The target is a DUF4160 domain-containing protein from Pseudomonadota.

Target sequence, whose residues carry no prefix: MLPFRLTVLRVVGLRFHFYSDEGTEPAHIHVDAGDAECKFWLSPVALARNRGMSAVDIRKIERLVYEYQVFLLEKYDDFQRQ

Starting antibody Fv, with heavy (H:) and light (L:) chains each numbered sequentially: VH: QVQLVQSGAEVKKPGSSVKVSCKASGGFGPGSSISWVRQAPGQGLEWMGWILPFLGTANYAQKFQGRVIITADESSNTAYMELNSLKSEDTAVYYCAKHLIVRGSGGDDSLVEIIAIWGQGTMVTVSS VL: DIVLTQTPLSLPVSLGDQASISCRSSQSVLPNDEFNDIHWYLQKPGQSPKLLIYKTSNRFSGVPDRFSGSGSGTDFTLKISRVEAEDLGVYFCSQLIGLETTTFGAGTKLELK

A model of the two together, with the target as the first chain:
């Protein structure tokens, strides 16, 4: 069965999500922007992977990840308990 | 706490352009979008488009594609809507509206975006 | 394209009446795993619209508890348990579709008999 996206935060043009088969990695969040995507660790916030986003956009998205860090951690923990 | 203050009423001739400003007194904040919505006299609400000032990304309703340009200047906390090639049917009150991110209830429980805080409106009259 | 159909278009009431306004969406399934949620706005005479209810049933900050929203699928309802003079105006339902567009119903005018 292929993993699917579990969206937890929607801002126009951006989707913050987990994959259904997240393993035992440290807490993290995936962010999609059209065909581009990136991944951030949440504790502490740091870029993990970038596919197709500019450095300027990465810095802006990083600020959003900081803004919603507590919420994203809460949802990650909830997801792991399921 | 955020208030949206729009520029004043305008009277325009057909074929001209109008640019309405919308200043967010508390700033936009990261991840916050602005929509533009118009209302012709005695009519309902018509969504025109949005902008995410943080990224500069904008999207337009199909009806307005090619005639509307929505922009923002984060340094002045101001969004703009420019409508070109004005016709008499463009006579309307033009609103800017700030989106908020709110927690949903029920089974979804995600953070979602809604149109929540409205400016006072700007009357644009197009007449010859 | 999604169309929101409001009924009635005009609702005459006496103060103290219970009022009920309907909004029907032409589609119940949203793209990209989103629910088909309805939001409600009130536009009083001479004023900008104000948010009343978001995501079908959540009252926005400062909205009196005489306002309630319900519904699912394609059919949604706004109820006012006892109409007050300050409740008069035009009510709009609205739907944010995916991450891209917003649409509004045509409005329901709540007015005195």
């Amino acid at each position: 069965m292929l993993p699917f996206r579990l969206t937890v935060l929607r801002v126009v043009g951006l989707r913050f999500h987990f994959y259904s088969d997240e393993g035992t990695e440290p807490a993290h969040i995936h962010v999609d922007a059209g065909d581009a995507e990136c991944k951030f660790w949440l504790s502490p916030v740091a870029l993990a992977r970038n596919r197709g986003m500019s450095a300027v956009d990465i810095r802006k998205i990083e600020r959003l990840v900081y803004e919603y860090q507590v919420f994203l951690l809460e949802k990650y923990d909830d997801f792991q308990r399921q | 706490q955020v208030q949206l203050v729009q520029s004043g009423a305008e009277v325009k001739k057909p074929g001209s352009s109008v640019k309405v400003s919308c200043k967010a007194s508390g700033g936009f904040g990261p991840g916050s979008s602005i929509s533009w919505v118009r209302q012709a006299p005695g009519q309902g609400l018509e969504w025109m488009g949005w902008i995410l000032p943080f990224l500069g990304t904008a999207n337009y309703a199909q009806k307005f594609q090619g005639r509307v340009i929505i922009t923002a200047d984060e340094s002045s906390n101001t969004a703009y809507m420019e409508l070109n090639s004005l016709k008499s049917e463009d006579t309307a009150v033009y609103y800017c509206a700030k989106h908020l991110i709110v927690r949903g209830s029920g089974g979804d429980d995600s953070l979602v975006e809604i149109i929540a805080i409205w400016g006072q409106g700007t009357m644009v009259t197009v007449s010859s | 394209d999604i169309v929101l159909t409001q009924t009635p278009l005009s609702l005459p009431v006496s103060l103290g009446d219970q009022a009920s306004i309907s909004c029907r969406s032409s589609q119940s399934v949203l793209p990209n795993d989103e629910f088909n949620d309805i939001h409600w706005y009130l536009q009083k005479p001479g004023q900008s619209p104000k948010l009343l209810i978001y995501k079908t049933s959540n009252r926005f900050s400062g909205v009196p508890d005489r306002f309630s929203g319900s519904g699912s699928g394609t059919d949604f309802t706004l109820k006012i348990s006892r109409v007050e003079a300050e409740d008069l105006g035009v009510y709009f339902c609205s739907q944010l579709i995916g991450l891209e567009t917003t649409t509004f119903g045509a409005g329901t005018k709540l007015e005195l008999k």

Every structure and binding effect described here is predicted by computation rather than measured.

## Candidate 1

H:F54->S replaces a CDR-H2 ring that lies against K60 and L64 and makes a backbone hydrogen bond to K60, while L:N32->Y alters a residue with no lasting target contact. The candidate scores level with the starting design, which remains the current lead. The pose shifts: H:S54 forms a backbone hydrogen bond to R63, L:Y32 rests on R15, and contacts with L14, Y68 and V12 are lost elsewhere. Gains and losses may cancel.

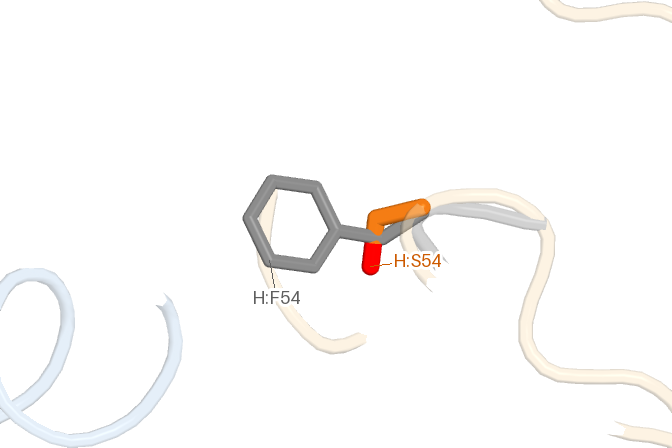
H:F54->S, with the old side chain in gray and the new in orange; target residues, blue in the close-ups, are too distant to appear here. Dashes in these pictures mark polar contacts in a single prediction; the text goes by what most predictions agree on, which may be fewer bonds.

## Candidate 2

L:P31->D changes a CDR-L1 proline that makes no consistent contact. Predicted binding is essentially unchanged, and the mutation is dropped. The aspartate finds no partner either, although R10 and R15 are in the vicinity.

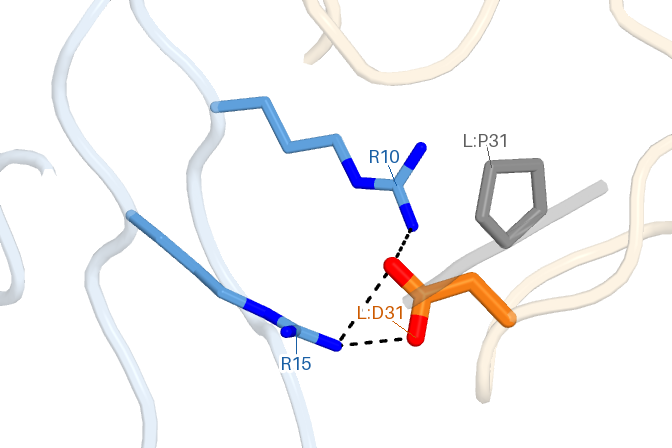
L:P31->D, shown with R10 and R15.

## Candidate 3

H:S33->A removes the hydroxyl from a CDR-H1 residue that grazes V12. This is predicted to boost binding, and the candidate becomes the current lead. The alanine also only brushes V12, but H:H99 now meets V12, H:W50 meets G13 and H:F54 meets L14. A small nonpolar residue plausibly lets its neighbors settle around this hydrophobic target loop.

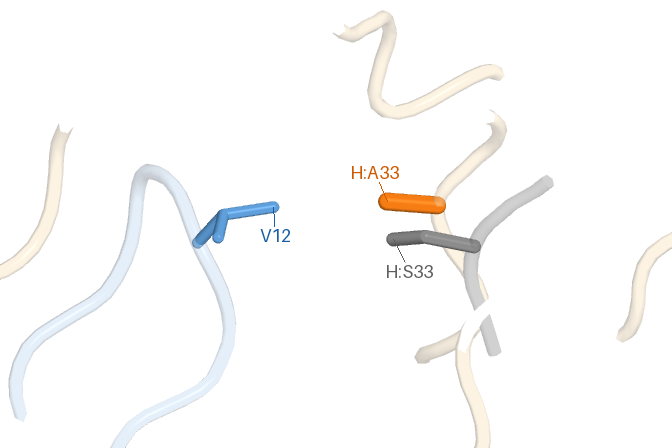
H:S33->A, shown with V12.

## Candidate 4

H:I101->T changes a CDR-H3 contact with V11 and Y68, H:R103->K changes the salt-bridge partner of E74, and L:N32->E adds charge at a position with no stable contact. The candidate scores below the current lead and is discarded. It cannot be placed reliably on the target. Threonine may be too small and polar for V11 and Y68, but its effect is not isolated.

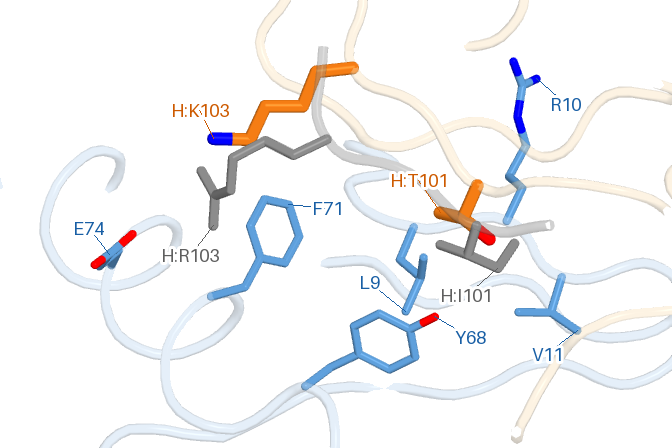
H:I101->T and H:R103->K, shown with V11, Y68 and E74.

## Candidate 5

H:D108->E lengthens a residue that skims K75. H:L111->D replaces a leucine nestled against L9, Y68 and F71, and L:L96->S replaces one against V12. By the model, this candidate is less likely to bind, so the lead stands. Its binding mode is uncertain. Losing two hydrophobic side chains is a likely cause, particularly as one gives way to a charge facing nonpolar surface.

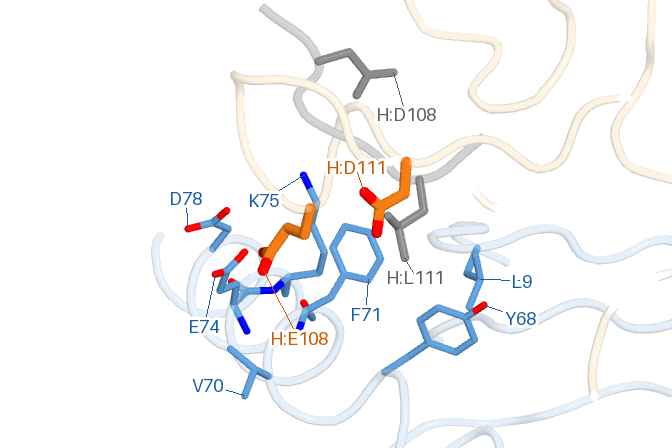
H:L111->D and H:D108->E, shown with L9, Y68, F71 and K75.

## Candidate 6

H:E113->K reverses the charge of a CDR-H3 residue that lies against V11 and V12 and hydrogen-bonds to the V12 backbone. The mutation is predicted to diminish binding greatly and is rejected. No dependable pose emerges. Lysine cannot accept a hydrogen bond as glutamate can, and its charge may be repelled by nearby R10.

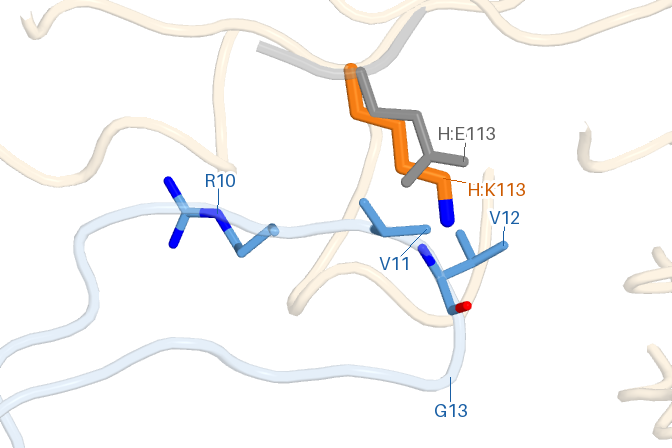
H:E113->K, shown with R10, V11, V12 and G13.

## Candidate 7

H:L52->F and H:L55->F enlarge two CDR-H2 leucines, the first touching V11 and L14, the second L14 and D57. The pair is inferior by the score, and both leucines stay. The complex is poorly defined. Since hydrophobic character is preserved, the bulk or shape of at least one ring is the probable difficulty.

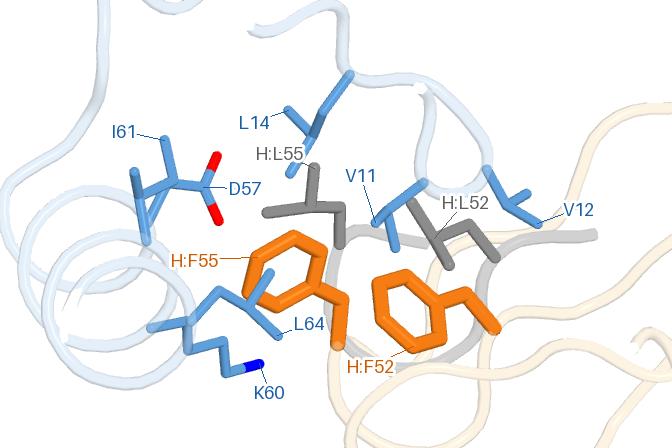
H:L52->F and H:L55->F, shown with V11, L14, D57 and K60.

## Candidate 8

H:R103->K alters the salt bridge to E74, and H:E113->N shortens and neutralizes the residue that engages V11 and V12. The result scores about the same as the current lead and is not adopted. H:K103 only just reaches E74, and H:N113 lightly brushes R10, V11 and V12. H:H99 loses V12, but H:L111 gains a main-chain hydrogen bond with V8, which may compensate. Neither the arginine nor the acid appears indispensable, which shifts suspicion in candidate 4 toward its other mutations.

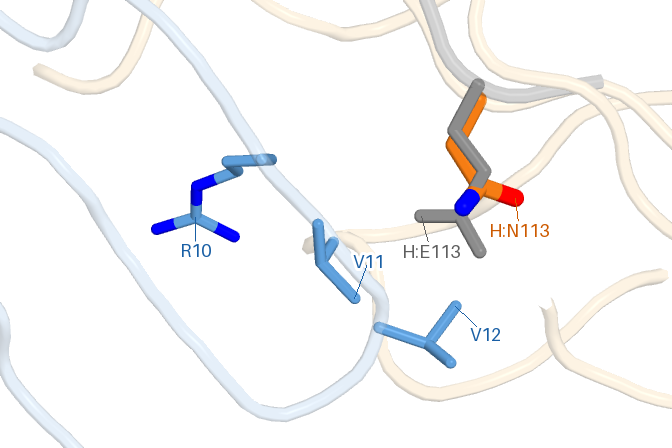
H:E113->N, shown with R10, V11 and V12.

## Candidate 9

H:S110->F enlarges a residue that grazes F71 and K75, H:L111->P replaces the leucine against L9, Y68 and F71, and L:G98->Y adds a ring where there is no regular contact. The candidate scores far below the current lead and is set aside. Its position on the target is unresolved. Proline sacrifices the leucine's reach and the backbone NH available for pairing with the target strand, though either new ring could also crowd the interface.

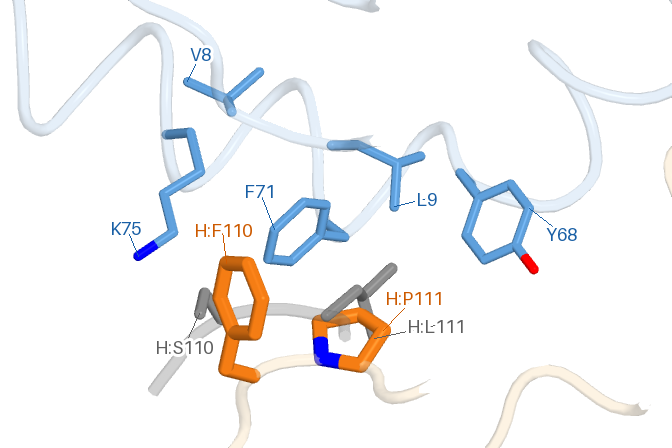
H:L111->P and H:S110->F, shown with V8, L9, Y68, F71 and K75.

## Candidate 10

H:P30->I changes a CDR-H1 proline in marginal contact with L64 and E67. The model finds binding about equally likely, and the proline is kept. Isoleucine sits against R63 and L64, but H:W50 loses G13, H:L52 loses L14 and H:H99 loses V12. Contact with the helix seems to come at the expense of the V12 region.

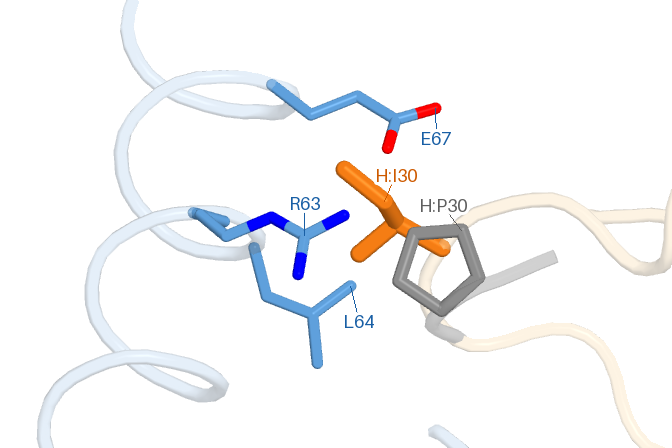
H:P30->I, shown with R63, L64 and E67.

## Candidate 11

H:P30->I, at the proline bordering L64 and E67, is now combined with L:P31->D, at the proline without a lasting contact. The score shows no real difference from the current lead, and neither mutation is retained. H:I30 makes the same trade as before, and L:D31 remains unengaged, apparently adding nothing.

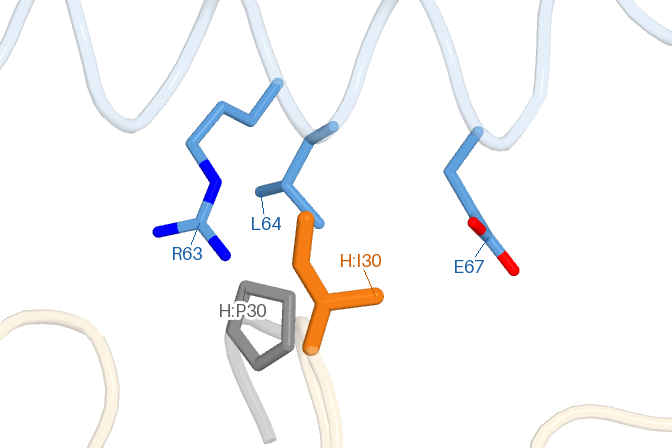
H:P30->I, shown with R63, L64 and E67.

## Candidate 12

H:D108->E, at the residue skimming K75, is tested alone. Predicted binding hardly moves, so the lead is unchanged. The glutamate has no persistent contact, while H:L52 loses V11, and L:E34 and L:L99 lose R15. Its neutral result suggests that candidate 5 suffers from one or both leucine replacements.

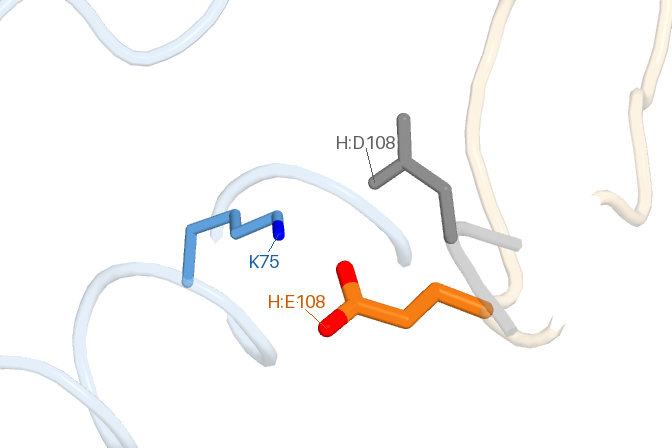
H:D108->E, shown with K75.

## Candidate 13

H:D108->S removes the acid at the edge of K75, and H:E113->D shortens the acid that touches V11 and V12 and bonds to the V12 backbone. The pair is far superior by the score, and both mutations enter the current lead. H:D113 keeps the V11 contact and the V12 hydrogen bond, and adds a main-chain hydrogen bond with R10. H:S108 has no steady partner, but H:D109 gains a salt bridge to K75. Like charges also approach, H:D109 to E74 and H:R103 to K75, and H:H99 loses V12. The shorter acid may draw CDR-H3 closer to the target strand, although neither mutation is tested alone.

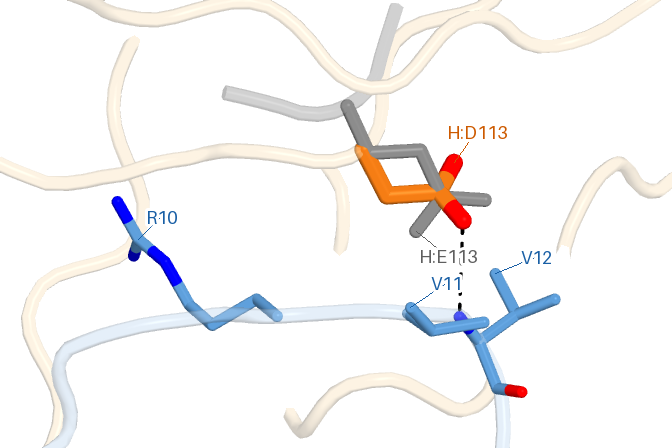
H:E113->D, shown with R10, V11 and V12.

## Candidate 14

H:I101->V trims the contact with V11 and Y68. H:D109->G removes a side chain that pairs with K75 and lies near the like-charged E74, at a residue that also makes a backbone hydrogen bond to K75. L:F60->Y changes a CDR-L2 residue with no stable contact. Together they are predicted to diminish binding, and the lead is kept.

H:V101 reaches Y68 but no longer V11, H:G109 only grazes F71 and K75, and L:Y60 stays unengaged. H:S108 takes up a backbone hydrogen bond to K75 and L:F35 meets T7, but the light chain loses salt bridges to R10 and R15 and a V12 contact. These losses and the shortened reach of H:V101 may explain the decline.

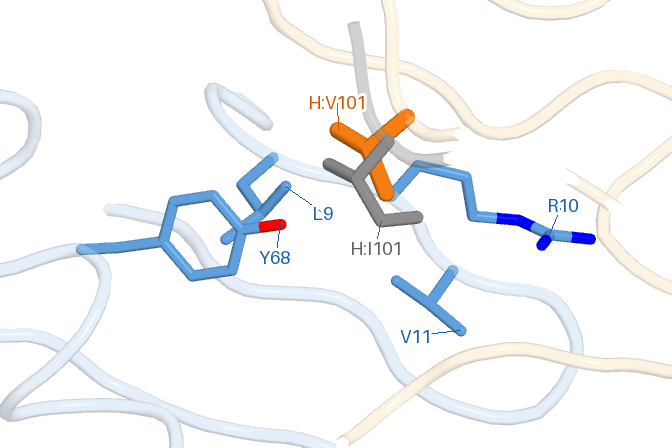
H:I101->V, shown with L9, R10, V11 and Y68.

## Candidate 15

H:A58->T and H:G104->D change residues without lasting contacts, while H:D109->G again removes the acid beside K75 and E74. This candidate is more likely to bind, by the model, and all three mutations are kept. H:T58 and H:D104 remain unengaged, H:G109 skims F71 and K75, and H:S108 makes the backbone hydrogen bond to K75. Relief of repulsion from E74 may help, but the contacts do not clearly explain the gain. Because H:D109->G appears in both, the decline in candidate 14 more plausibly reflects H:I101->V or L:F60->Y.

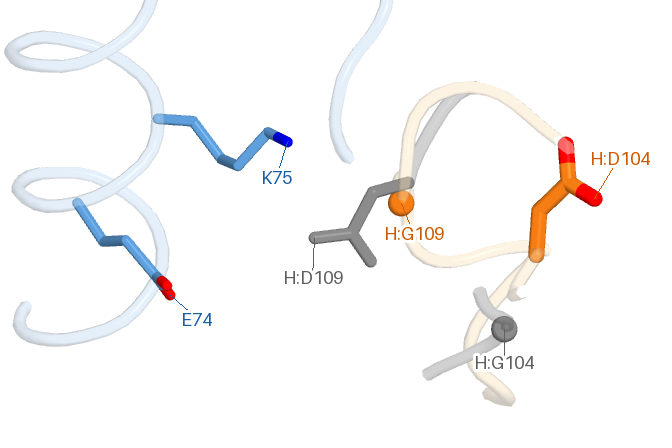
H:D109->G and H:G104->D, shown with E74 and K75.

## The design and its target

Candidate 15 is the best design overall, scoring far above the start with a confidently predicted interface. It carries H:S33->A, H:A58->T, H:G104->D, H:D108->S, H:D109->G and H:E113->D.

Final sequence: VH: QVQLVQSGAEVKKPGSSVKVSCKASGGFGPGSAISWVRQAPGQGLEWMGWILPFLGTTNYAQKFQGRVIITADESSNTAYMELNSLKSEDTAVYYCAKHLIVRDSGGSGSLVDIIAIWGQGTMVTVSS VL: DIVLTQTPLSLPVSLGDQASISCRSSQSVLPNDEFNDIHWYLQKPGQSPKLLIYKTSNRFSGVPDRFSGSGSGTDFTLKISRVEAEDLGVYFCSQLIGLETTTFGAGTKLELK

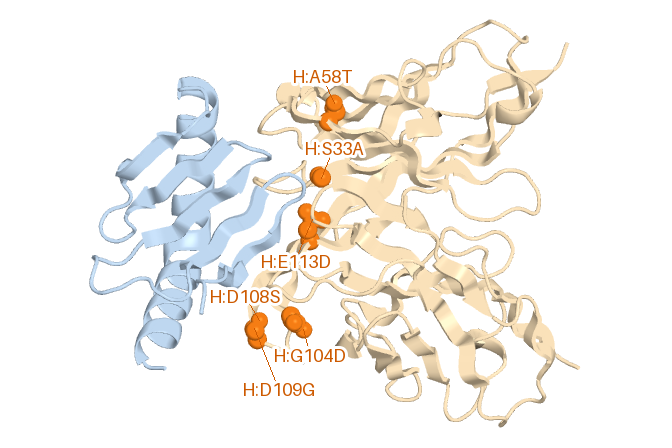
The final complex, with the target pale blue, the binder pale orange and the mutated side chains as orange spheres.

The predictions favor a CDR-H3 that pairs its backbone with the target strand at V8 and R10 while covering adjacent hydrophobic surface. Leucine suits H:111, against L9, Y68 and F71, and isoleucine suits H:101, spanning V11 and Y68. At H:113, the best designs have a short acid bonding to the V12 backbone.

Around the V12 loop and the neighboring helix, the model favors nonpolar residues: alanine at H:33, tryptophan at H:50 and leucines at H:52 and H:55. H:F54 covers L14, K60 and L64 but appears replaceable. The light chain meets R10 and R15 with the acids L:D33, L:E34 and L:D37, while H:R103 pairs with E74. Near K75, small neutral residues at H:108 and H:109 suffice.

The clearest thing to avoid is lysine at H:113. Combined mutations also argue, less directly, against charge or proline at H:111, smaller residues at H:101, and phenylalanine at both H:52 and H:55.